The starting binder covered a largely hydrophobic surface of a Burkholderiales nucleoside 2-deoxyribosyltransferase: the N-terminal helix, the loop after it, and the more polar edge of a nearby helix. The binder was a 69-residue miniprotein that met this surface with its opening loop and two helices.

Target sequence: MGVSPLVAVMALAGVKMKSVYLAGFDVFRPDARQWGATLKDLCSKYGFMGLYPLDNEAPRSLSGSELALWIYRANISLIQQADMVAANVNAFRGAEPDSGTVFEVGYAAALGKPVWVYTDDARPLIKQVPVIRAPGSPVYTDTQGYTVEDFGLNLNLMVACSAQVVIGSVEDCLSEMAEHA

Starting binder: ERLSFFSNHARRRFFRLAEKLAEKVENGDGDLSEETFERIIELLRRAARRAENGESPDAELAEIERLLA

The predicted pose of the binder on its target:
């Protein structure tokens, strides 16, 4: 995988704008490519250059685990090139964000890149899942007996502490990013 | 920053043309010569400067569209 050709073209054209890697389960949408175009248009509206995972075209000869590895490397390369990350951390296939998205958040944070995450749910975690608290117990547990975090955060602490958290849509997130950029 | 000087319509044209150029470079498709590539880069620069100066970038964007057709 190489440097994003779009980043190179924009630099050669003398256009100075920060690039944003767009993480999220949005890549699994039936209209994922059209949605990616919409996301990139929204990024440009707020002065950012959006980098979307589906921008990379894998060789048609790849399938199975070889294709998966190629996609992984392509996404890692885009994150390495990006100035910052905006990640959709709404719940996906359960109560938690998409695990691939959370991985990308952690990777970007380790690189020292600004990470912004957005979700519609402002409620603390103990309000987001069914919980039990026996009389006199210091903790809430879920229906399987595991402790549920009670830090007043709306996301798992590793996500919430590694990013700026926006309650709202991707557009709300981009708007906040533009004010702080 | 310079993209904020474009109207929404011109901004979308500019961005799509930059993406199309990037795709042709990555794929090696469409018989894009080095001369044509350099010409398109100069036109993109000029479009951005015109928008920054309150001038229309439409002539530059239209020429890029012809070169990428």
């Amino acid at each position: 995988m190489g440097v994003s050709p779009l980043v190179a073209v924009m630099a050669l054209a003398g256009v100075k704008m920060k690039s944003v890697y767009l993480a999220g389960f949005d890549v699994f949408r039936p209209d994922a490519r059209q949605w990616g175009a919409t996301l990139k248009d929204l990024c440009s509206k707020y002065g950012f250059m959006g980098l979307y995972p589906l921008d990379n075209e894998a060789p048609r000869s790849l399938s199975g685990s070889e294709l998966a590895l190629w996609i992984y490397r392509a996404n890692i390369s885009l994150i390495q090139q990006a100035d910052m990350v905006a990640a959709n951390v709404n719940a996906f296939r359960g109560a938690e964000p998409d695990s691939g998205t959370v991985f990308e958040v952690g990777y970007a944070a380790a690189l020292g890149k600004p990470v912004w995450v957005y979700t519609d749910d402002a409620r603390p975690l103990i309000k987001q899942v069914p919980v039990i608290r026996a009389p006199g117990s210091p903790v809430y547990t879920d229906t399987q007996g595991y402790t549920v975090e009670d830090f007043g955060l709306n996301l798992n602490l590793m996500v919430a502490c590694s990013a700026q958290v926006v309650i709202g849509s991707v557009e709300d997130c981009l708007s906040e990013m533009a004010e702080h950029a | 920053e310079r993209l904020s000087f474009f109207s929404n319509h011109a901004r979308r044209r500019f961005f799509r043309l930059a993406e199309k150029l990037a795709e042709k470079v990555e794929n090696g498709d469409g018989d894009l010569s080095e001369e044509t590539f350099e010409r398109i880069i100069e036109l993109l620069r000029r479009a951005a400067r015109r928008a920054e100066n309150g001038e229309s970038p439409d002539a530059e964007l239209a020429e890029i569209e012809r070169l990428l057709a």

All structures and binding outcomes were computed predictions, not measurements. Each variant was made from the current lead, initially the starting binder, and compared with it.

## Variant 1

Changing glutamate 26 to lysine in binder helix 1 was predicted to leave binding about the same. Both side chains rested on target Pro5, suggesting that charge mattered little there. The substitution was not kept.

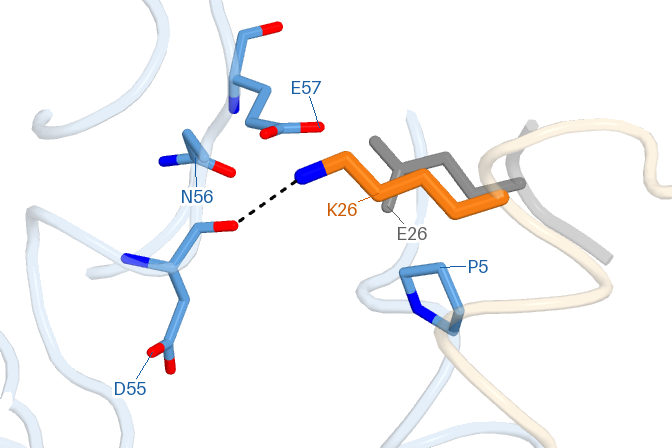
Glutamate 26 to lysine beside target Pro5, with the old side chain gray, the new one orange and target residues blue. Only one of the repeated predictions is pictured each time, with dashes for its possible hydrogen bonds; the text counts only contacts that most of the models share.

## Variant 2

With arginine 45 changed to leucine in binder helix 2, binding was expected to be severely compromised. Arginine had lain against target Ala13 and hydrogen-bonded to the Leu12 backbone, a bond that leucine's side chain cannot make. Losing this polar anchor may have contributed, but the variant could not be placed reliably on the target. It was dropped.

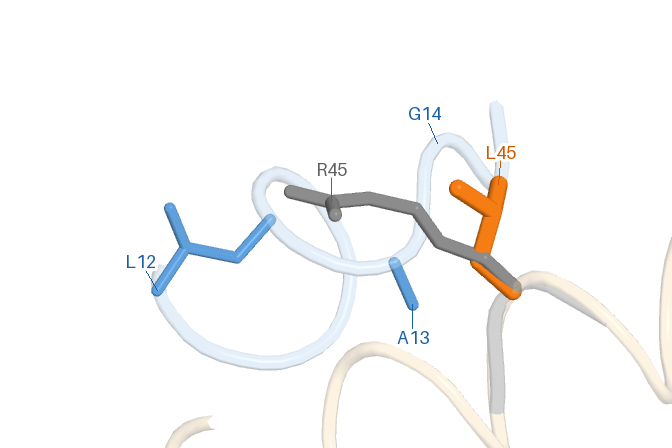
Arginine 45 to leucine, overlaid on the earlier pose near target Leu12, Ala13 and Gly14.

## Variant 3

Modeling suggested that, upon changing arginine 11 to tyrosine and glutamate 26 to leucine, the binder roughly retained its affinity. Tyr11 gave up arginine's salt bridge to target Asp41 and hydrogen bond to Ser44, while Leu26 stayed on target Pro5. The binder shifted and gained contacts with target His180 and Tyr46, perhaps offsetting the losses. Neither substitution was kept.

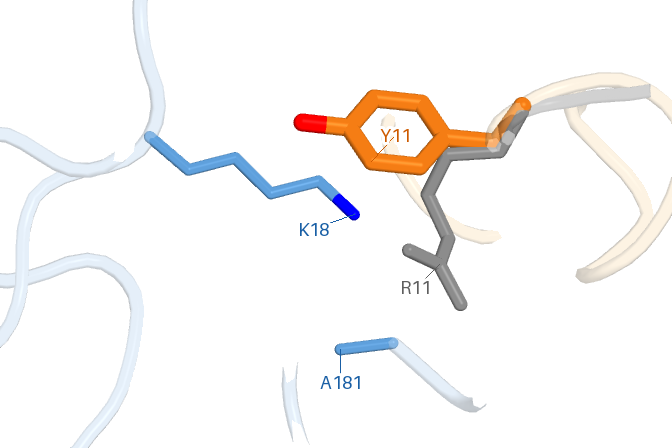
Arginine 11 to tyrosine in the new pose, with target Lys18 and Ala181.

## Variant 4

For leucine 3 to tryptophan, in the binder's opening loop, the prediction was that binding held. The indole kept the contact with target Val15 and exchanged Met17 for Met10. Its extra bulk brought no evident benefit, so the current lead stood.

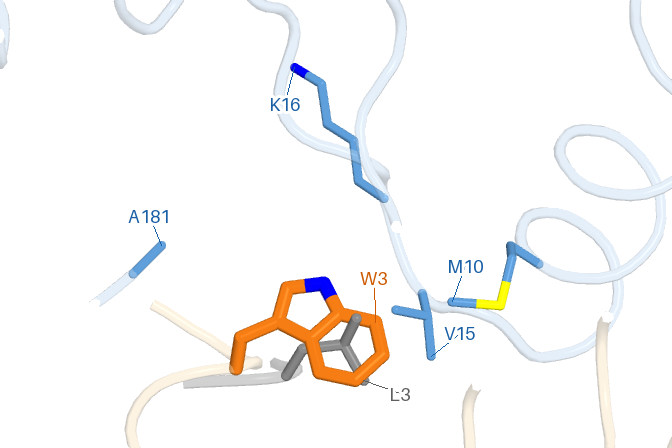
Leucine 3 to tryptophan in the new pose, with target Met10, Val15 and Lys16.

## Variant 5

The computed verdict on leucine 3 to phenylalanine was steady binding. Like tryptophan, the ring settled against target Met10 and Val15, suggesting that this patch accepted various large hydrophobic groups. The binder moved, reaching target Ala178 and Glu179 but losing salt bridges from its own Arg12 and Glu19. Leucine stayed.

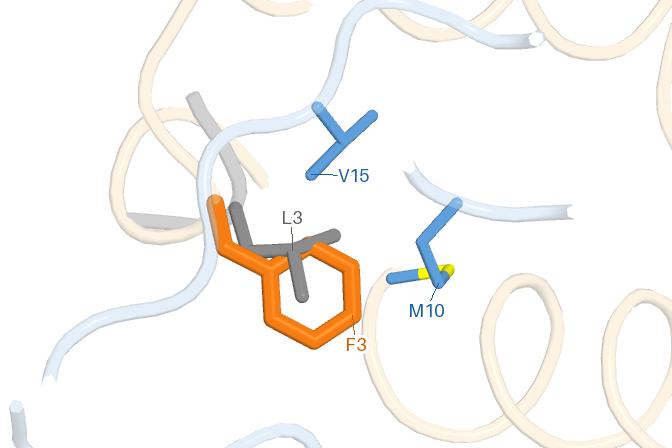
Leucine 3 to phenylalanine in the new pose, with target Met10 and Val15.

## Variant 6

Together, arginine 2 to glutamine and arginine 45 to tyrosine left predicted binding essentially unaffected. The arginines' hydrogen bonds to the target backbone, at Gly14 and Leu12 respectively, disappeared, although Tyr45 still covered target Ala13. Binder Arg49 now bonded to the backbone of target Ala13 and Gly14, possibly compensating. The pair was not adopted.

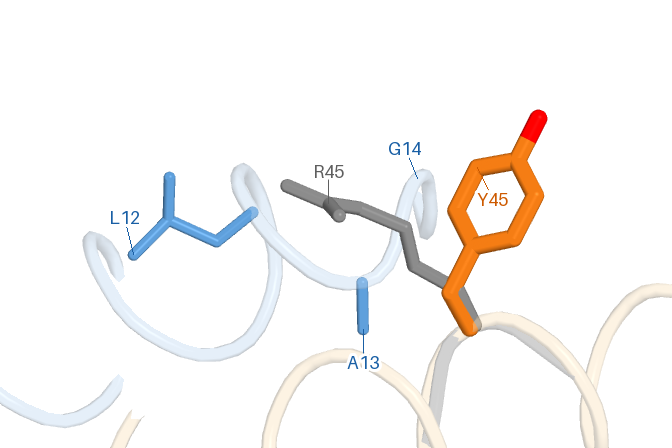
Arginine 45 to tyrosine in the new pose, with target Leu12, Ala13 and Gly14.

## Variant 7

When glutamate 26 to aspartate was introduced, modeled binding stayed about the same. The shorter acid still reached target Pro5, another sign of a tolerant position. The current lead was unchanged.

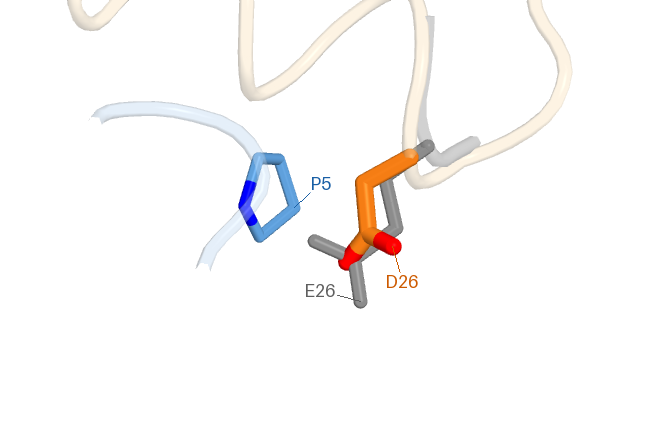
Glutamate 26 to aspartate in the new pose, beside target Pro5.

## Variant 8

Changing arginine 49 to glutamate in binder helix 2 was expected to leave binding largely untouched. Neither residue made a lasting contact with the target, which probably explained why reversing the charge mattered little. The substitution was set aside.

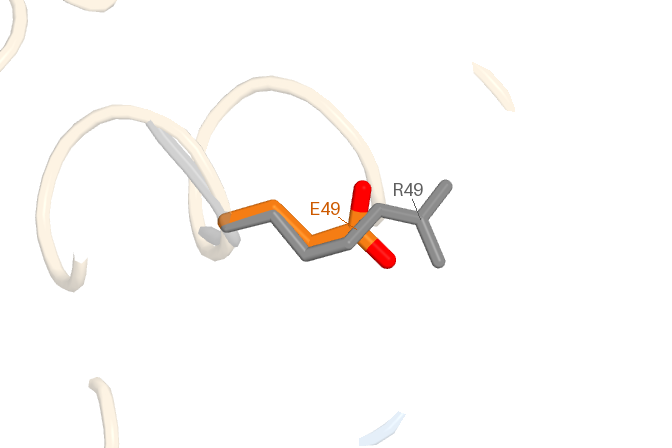
Arginine 49 to glutamate in the new pose, with no target residue near enough to show.

## Variant 9

Modeling suggested that, upon changing phenylalanine 15 to leucine in helix 1, the binder gained affinity. The ring had sat against target Leu6, Met10 and Met49. In a shifted pose, leucine kept Met10 and met Tyr46 and Gly47.

Binder Leu3 also reached target Met10 and Gly47, and binder Asn8 hydrogen-bonded to target Glu179, while the salt bridge from binder Arg12 to target Asp41 was lost. The smaller hydrophobic side chain may have let the helix seat better. This variant became the current lead.

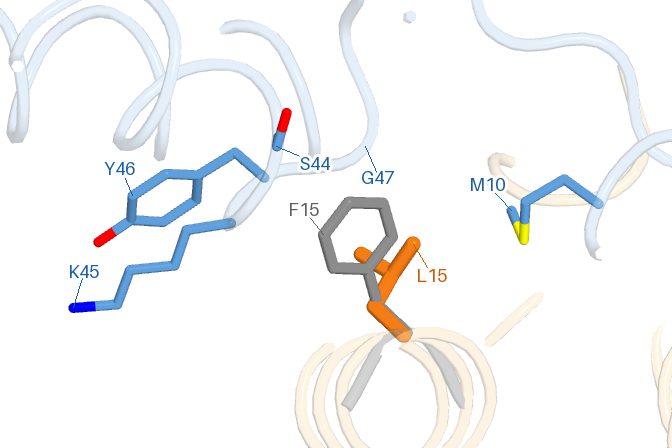
Phenylalanine 15 to leucine in the new pose, with target Met10, Tyr46 and Gly47.

## Variant 10

For asparagine 8 to tyrosine with alanine 18 to tyrosine, both in binder helix 1, predicted binding worsened sharply. No dependable arrangement of the complex emerged. Asn8 had bonded to target Glu179, and Ala18 had just grazed target Leu6, Val9 and Met10. A lost bond or crowding by a ring could have been responsible, but the substitutions were not separated. Both were discarded.

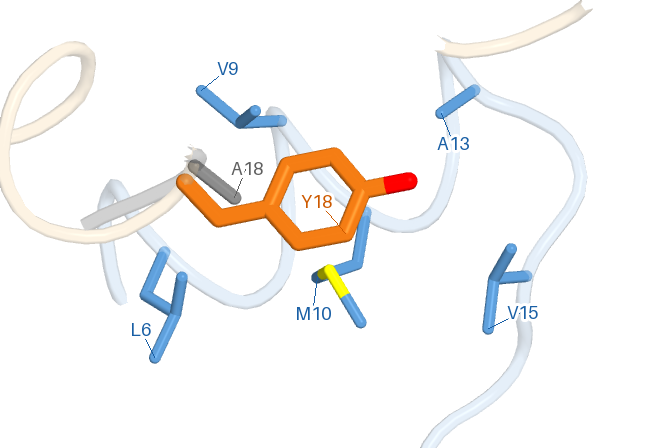
Alanine 18 to tyrosine, overlaid on the earlier pose near target Leu6, Val9 and Met10.

## Variant 11

The computed verdict on glutamate 1 to serine with arginine 12 to methionine was improved binding. Glu1 had only brushed target Lys16, whereas Ser1 formed backbone-to-backbone hydrogen bonds with target Gly14 and Lys16. Arg12, already without its salt bridge, had scarcely reached target Ser175. Met12 instead laid its flexible, nonpolar chain against target Tyr46. Either substitution or both could have helped, and the pair entered the current lead.

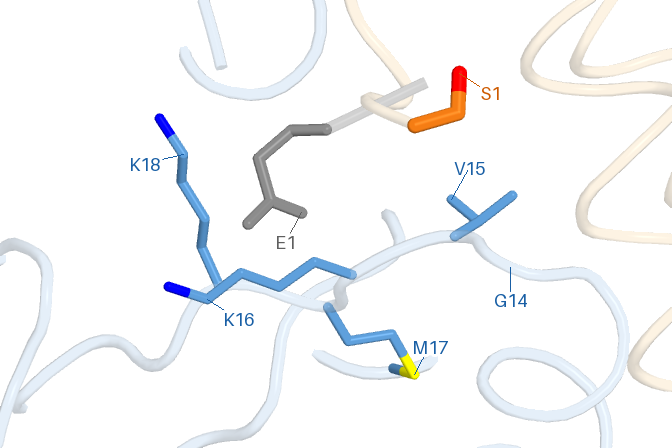
Glutamate 1 to serine beside target Gly14, Val15 and Lys16.

## Variant 12

Together, alanine 22 to tryptophan and phenylalanine 37 to tyrosine gave far poorer predicted binding. In binder helix 1, Trp22 kept target Pro5 but traded Leu6 for Val9, and nearby binder residues Leu21 and Glu26 lost their packing. In helix 2, Tyr37 hardly reached target Leu12, on which phenylalanine had rested. The bulky indole may have pried the helix away, or the added hydroxyl may have suited a nonpolar contact poorly. Neither was kept.

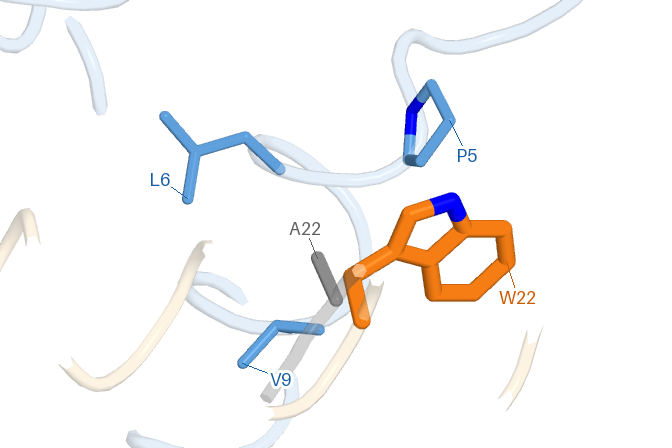
Alanine 22 to tryptophan beside target Pro5, Leu6 and Val9.

## Variant 13

When isoleucine 41 to valine was introduced into binder helix 2, computed binding stayed about the same. Valine still leaned on target Leu12, so the missing carbon appeared dispensable. The current lead kept isoleucine.

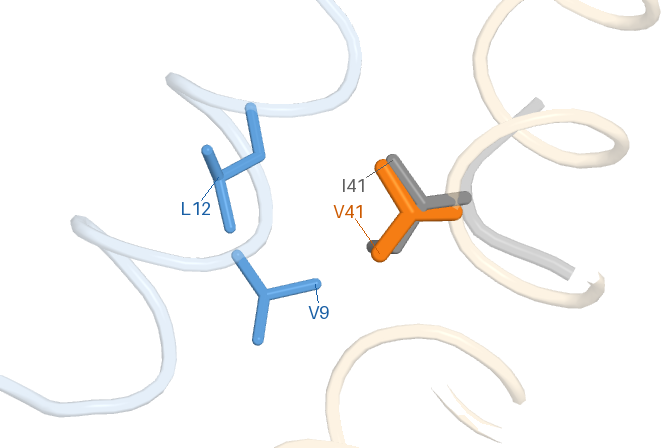
Isoleucine 41 to valine beside target Val9 and Leu12.

## Variant 14

With alanine 18 changed to methionine, binding was expected to be badly compromised. Methionine pressed against target Val9, Met10 and Val15, where alanine had made little contact. However, the binder shifted, its Ser1 lost its backbone hydrogen bonds, and its Leu3 left target Met10. There seemed to be room for only a small residue here, consistent with the earlier variant containing Tyr18. Alanine stayed.

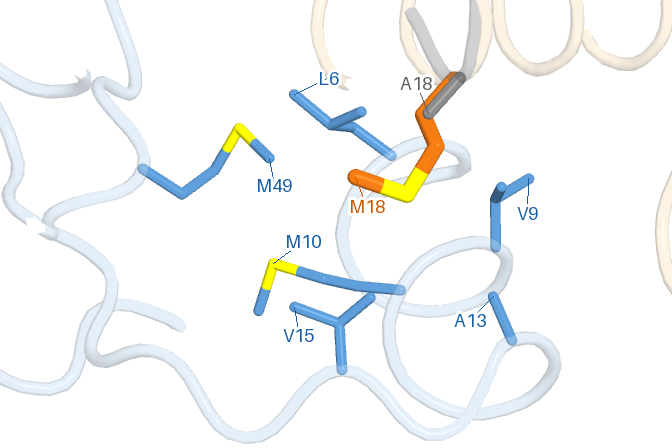
Alanine 18 to methionine in the new pose, with target Val9, Met10 and Val15.

## Variant 15

Modeling suggested that, upon changing glutamate 19 to histidine in helix 1, the binder gained affinity. Glutamate had paired with target Lys40 in the starting design, but by now merely skimmed target Leu6. Histidine fitted against target Leu6 and Ser44 and hydrogen-bonded to the Ser44 backbone. A ring able both to pack and to bond plausibly suited this partly polar edge. The variant became the current lead.

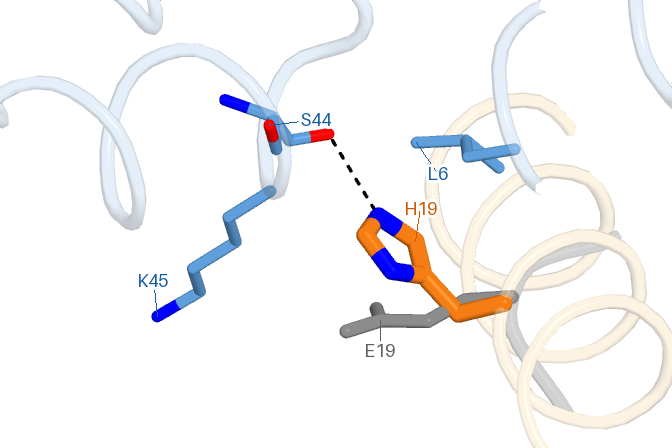
Glutamate 19 to histidine beside target Leu6, Ser44 and Lys45.

## Variant 16

For serine 4 to arginine with asparagine 8 to arginine, the prediction was that binding held. In the binder's loop, Arg4 lost serine's close fit against target His180 and Ala181 and its hydrogen bonds to the Ala181 backbone. Arg8 replaced a hydrogen bond to target Glu179 with a salt bridge. Gain and loss may have canceled, and neither substitution was kept.

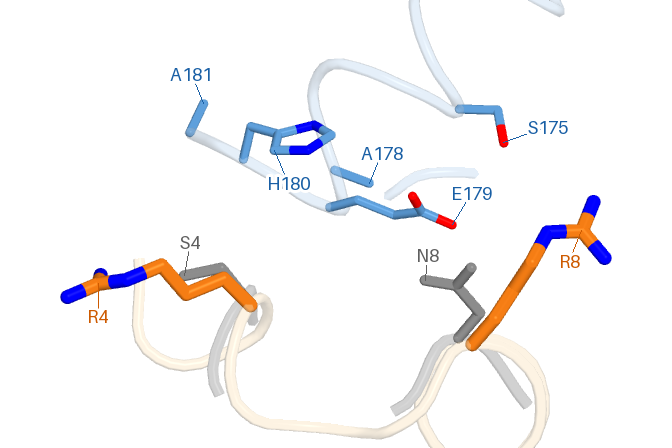
Serine 4 to arginine and asparagine 8 to arginine near target Glu179, His180 and Ala181.

## The final design

The best design carried glutamate 1 to serine, arginine 12 to methionine, phenylalanine 15 to leucine and glutamate 19 to histidine. It was predicted to bind far better than the starting binder, with a confidently modeled interface.

Final binder: SRLSFFSNHARMRFLRLAHKLAEKVENGDGDLSEETFERIIELLRRAARRAENGESPDAELAEIERLLA

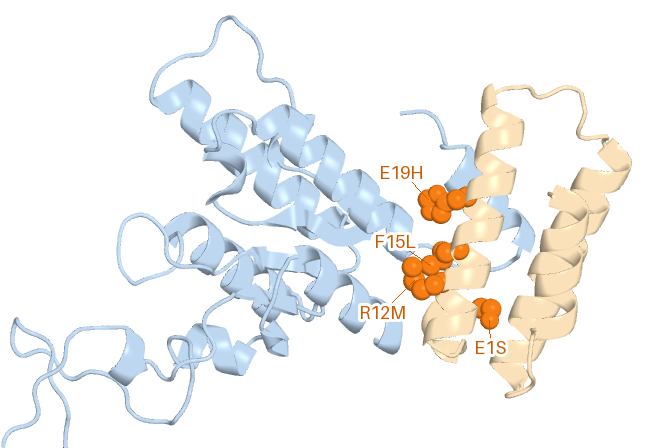
The final complex, with the target pale blue, the binder pale orange and the substituted side chains as orange spheres.

## What this target wants from a binder

The predictions favored a hydrophobic face with well-matched side-chain sizes. Binder Leu3, Phe14 and Leu15 gathered around target Met10, with leucine preferred to phenylalanine at position 15. Binder Leu21, Phe37 and Ile41 covered target Val9 and Leu12.

Around that core, the favored design bonded to the target backbone through binder Ser1, Ser4, His19 and Arg45, and to target Glu179 through Asn8. Histidine at 19 helped on its own, whereas Met12, against target Tyr46, was tested only together with Ser1. Binder position 26 tolerated varied chemistry, and position 3 accepted aromatic rings.

The predictions argued against enlarging binder Ala18, against leucine at 45, and against combining tryptophan at 22 with tyrosine at 37. They favored keeping alanine where the binder lay close to the target's N-terminal helix, even when a larger residue added local contacts.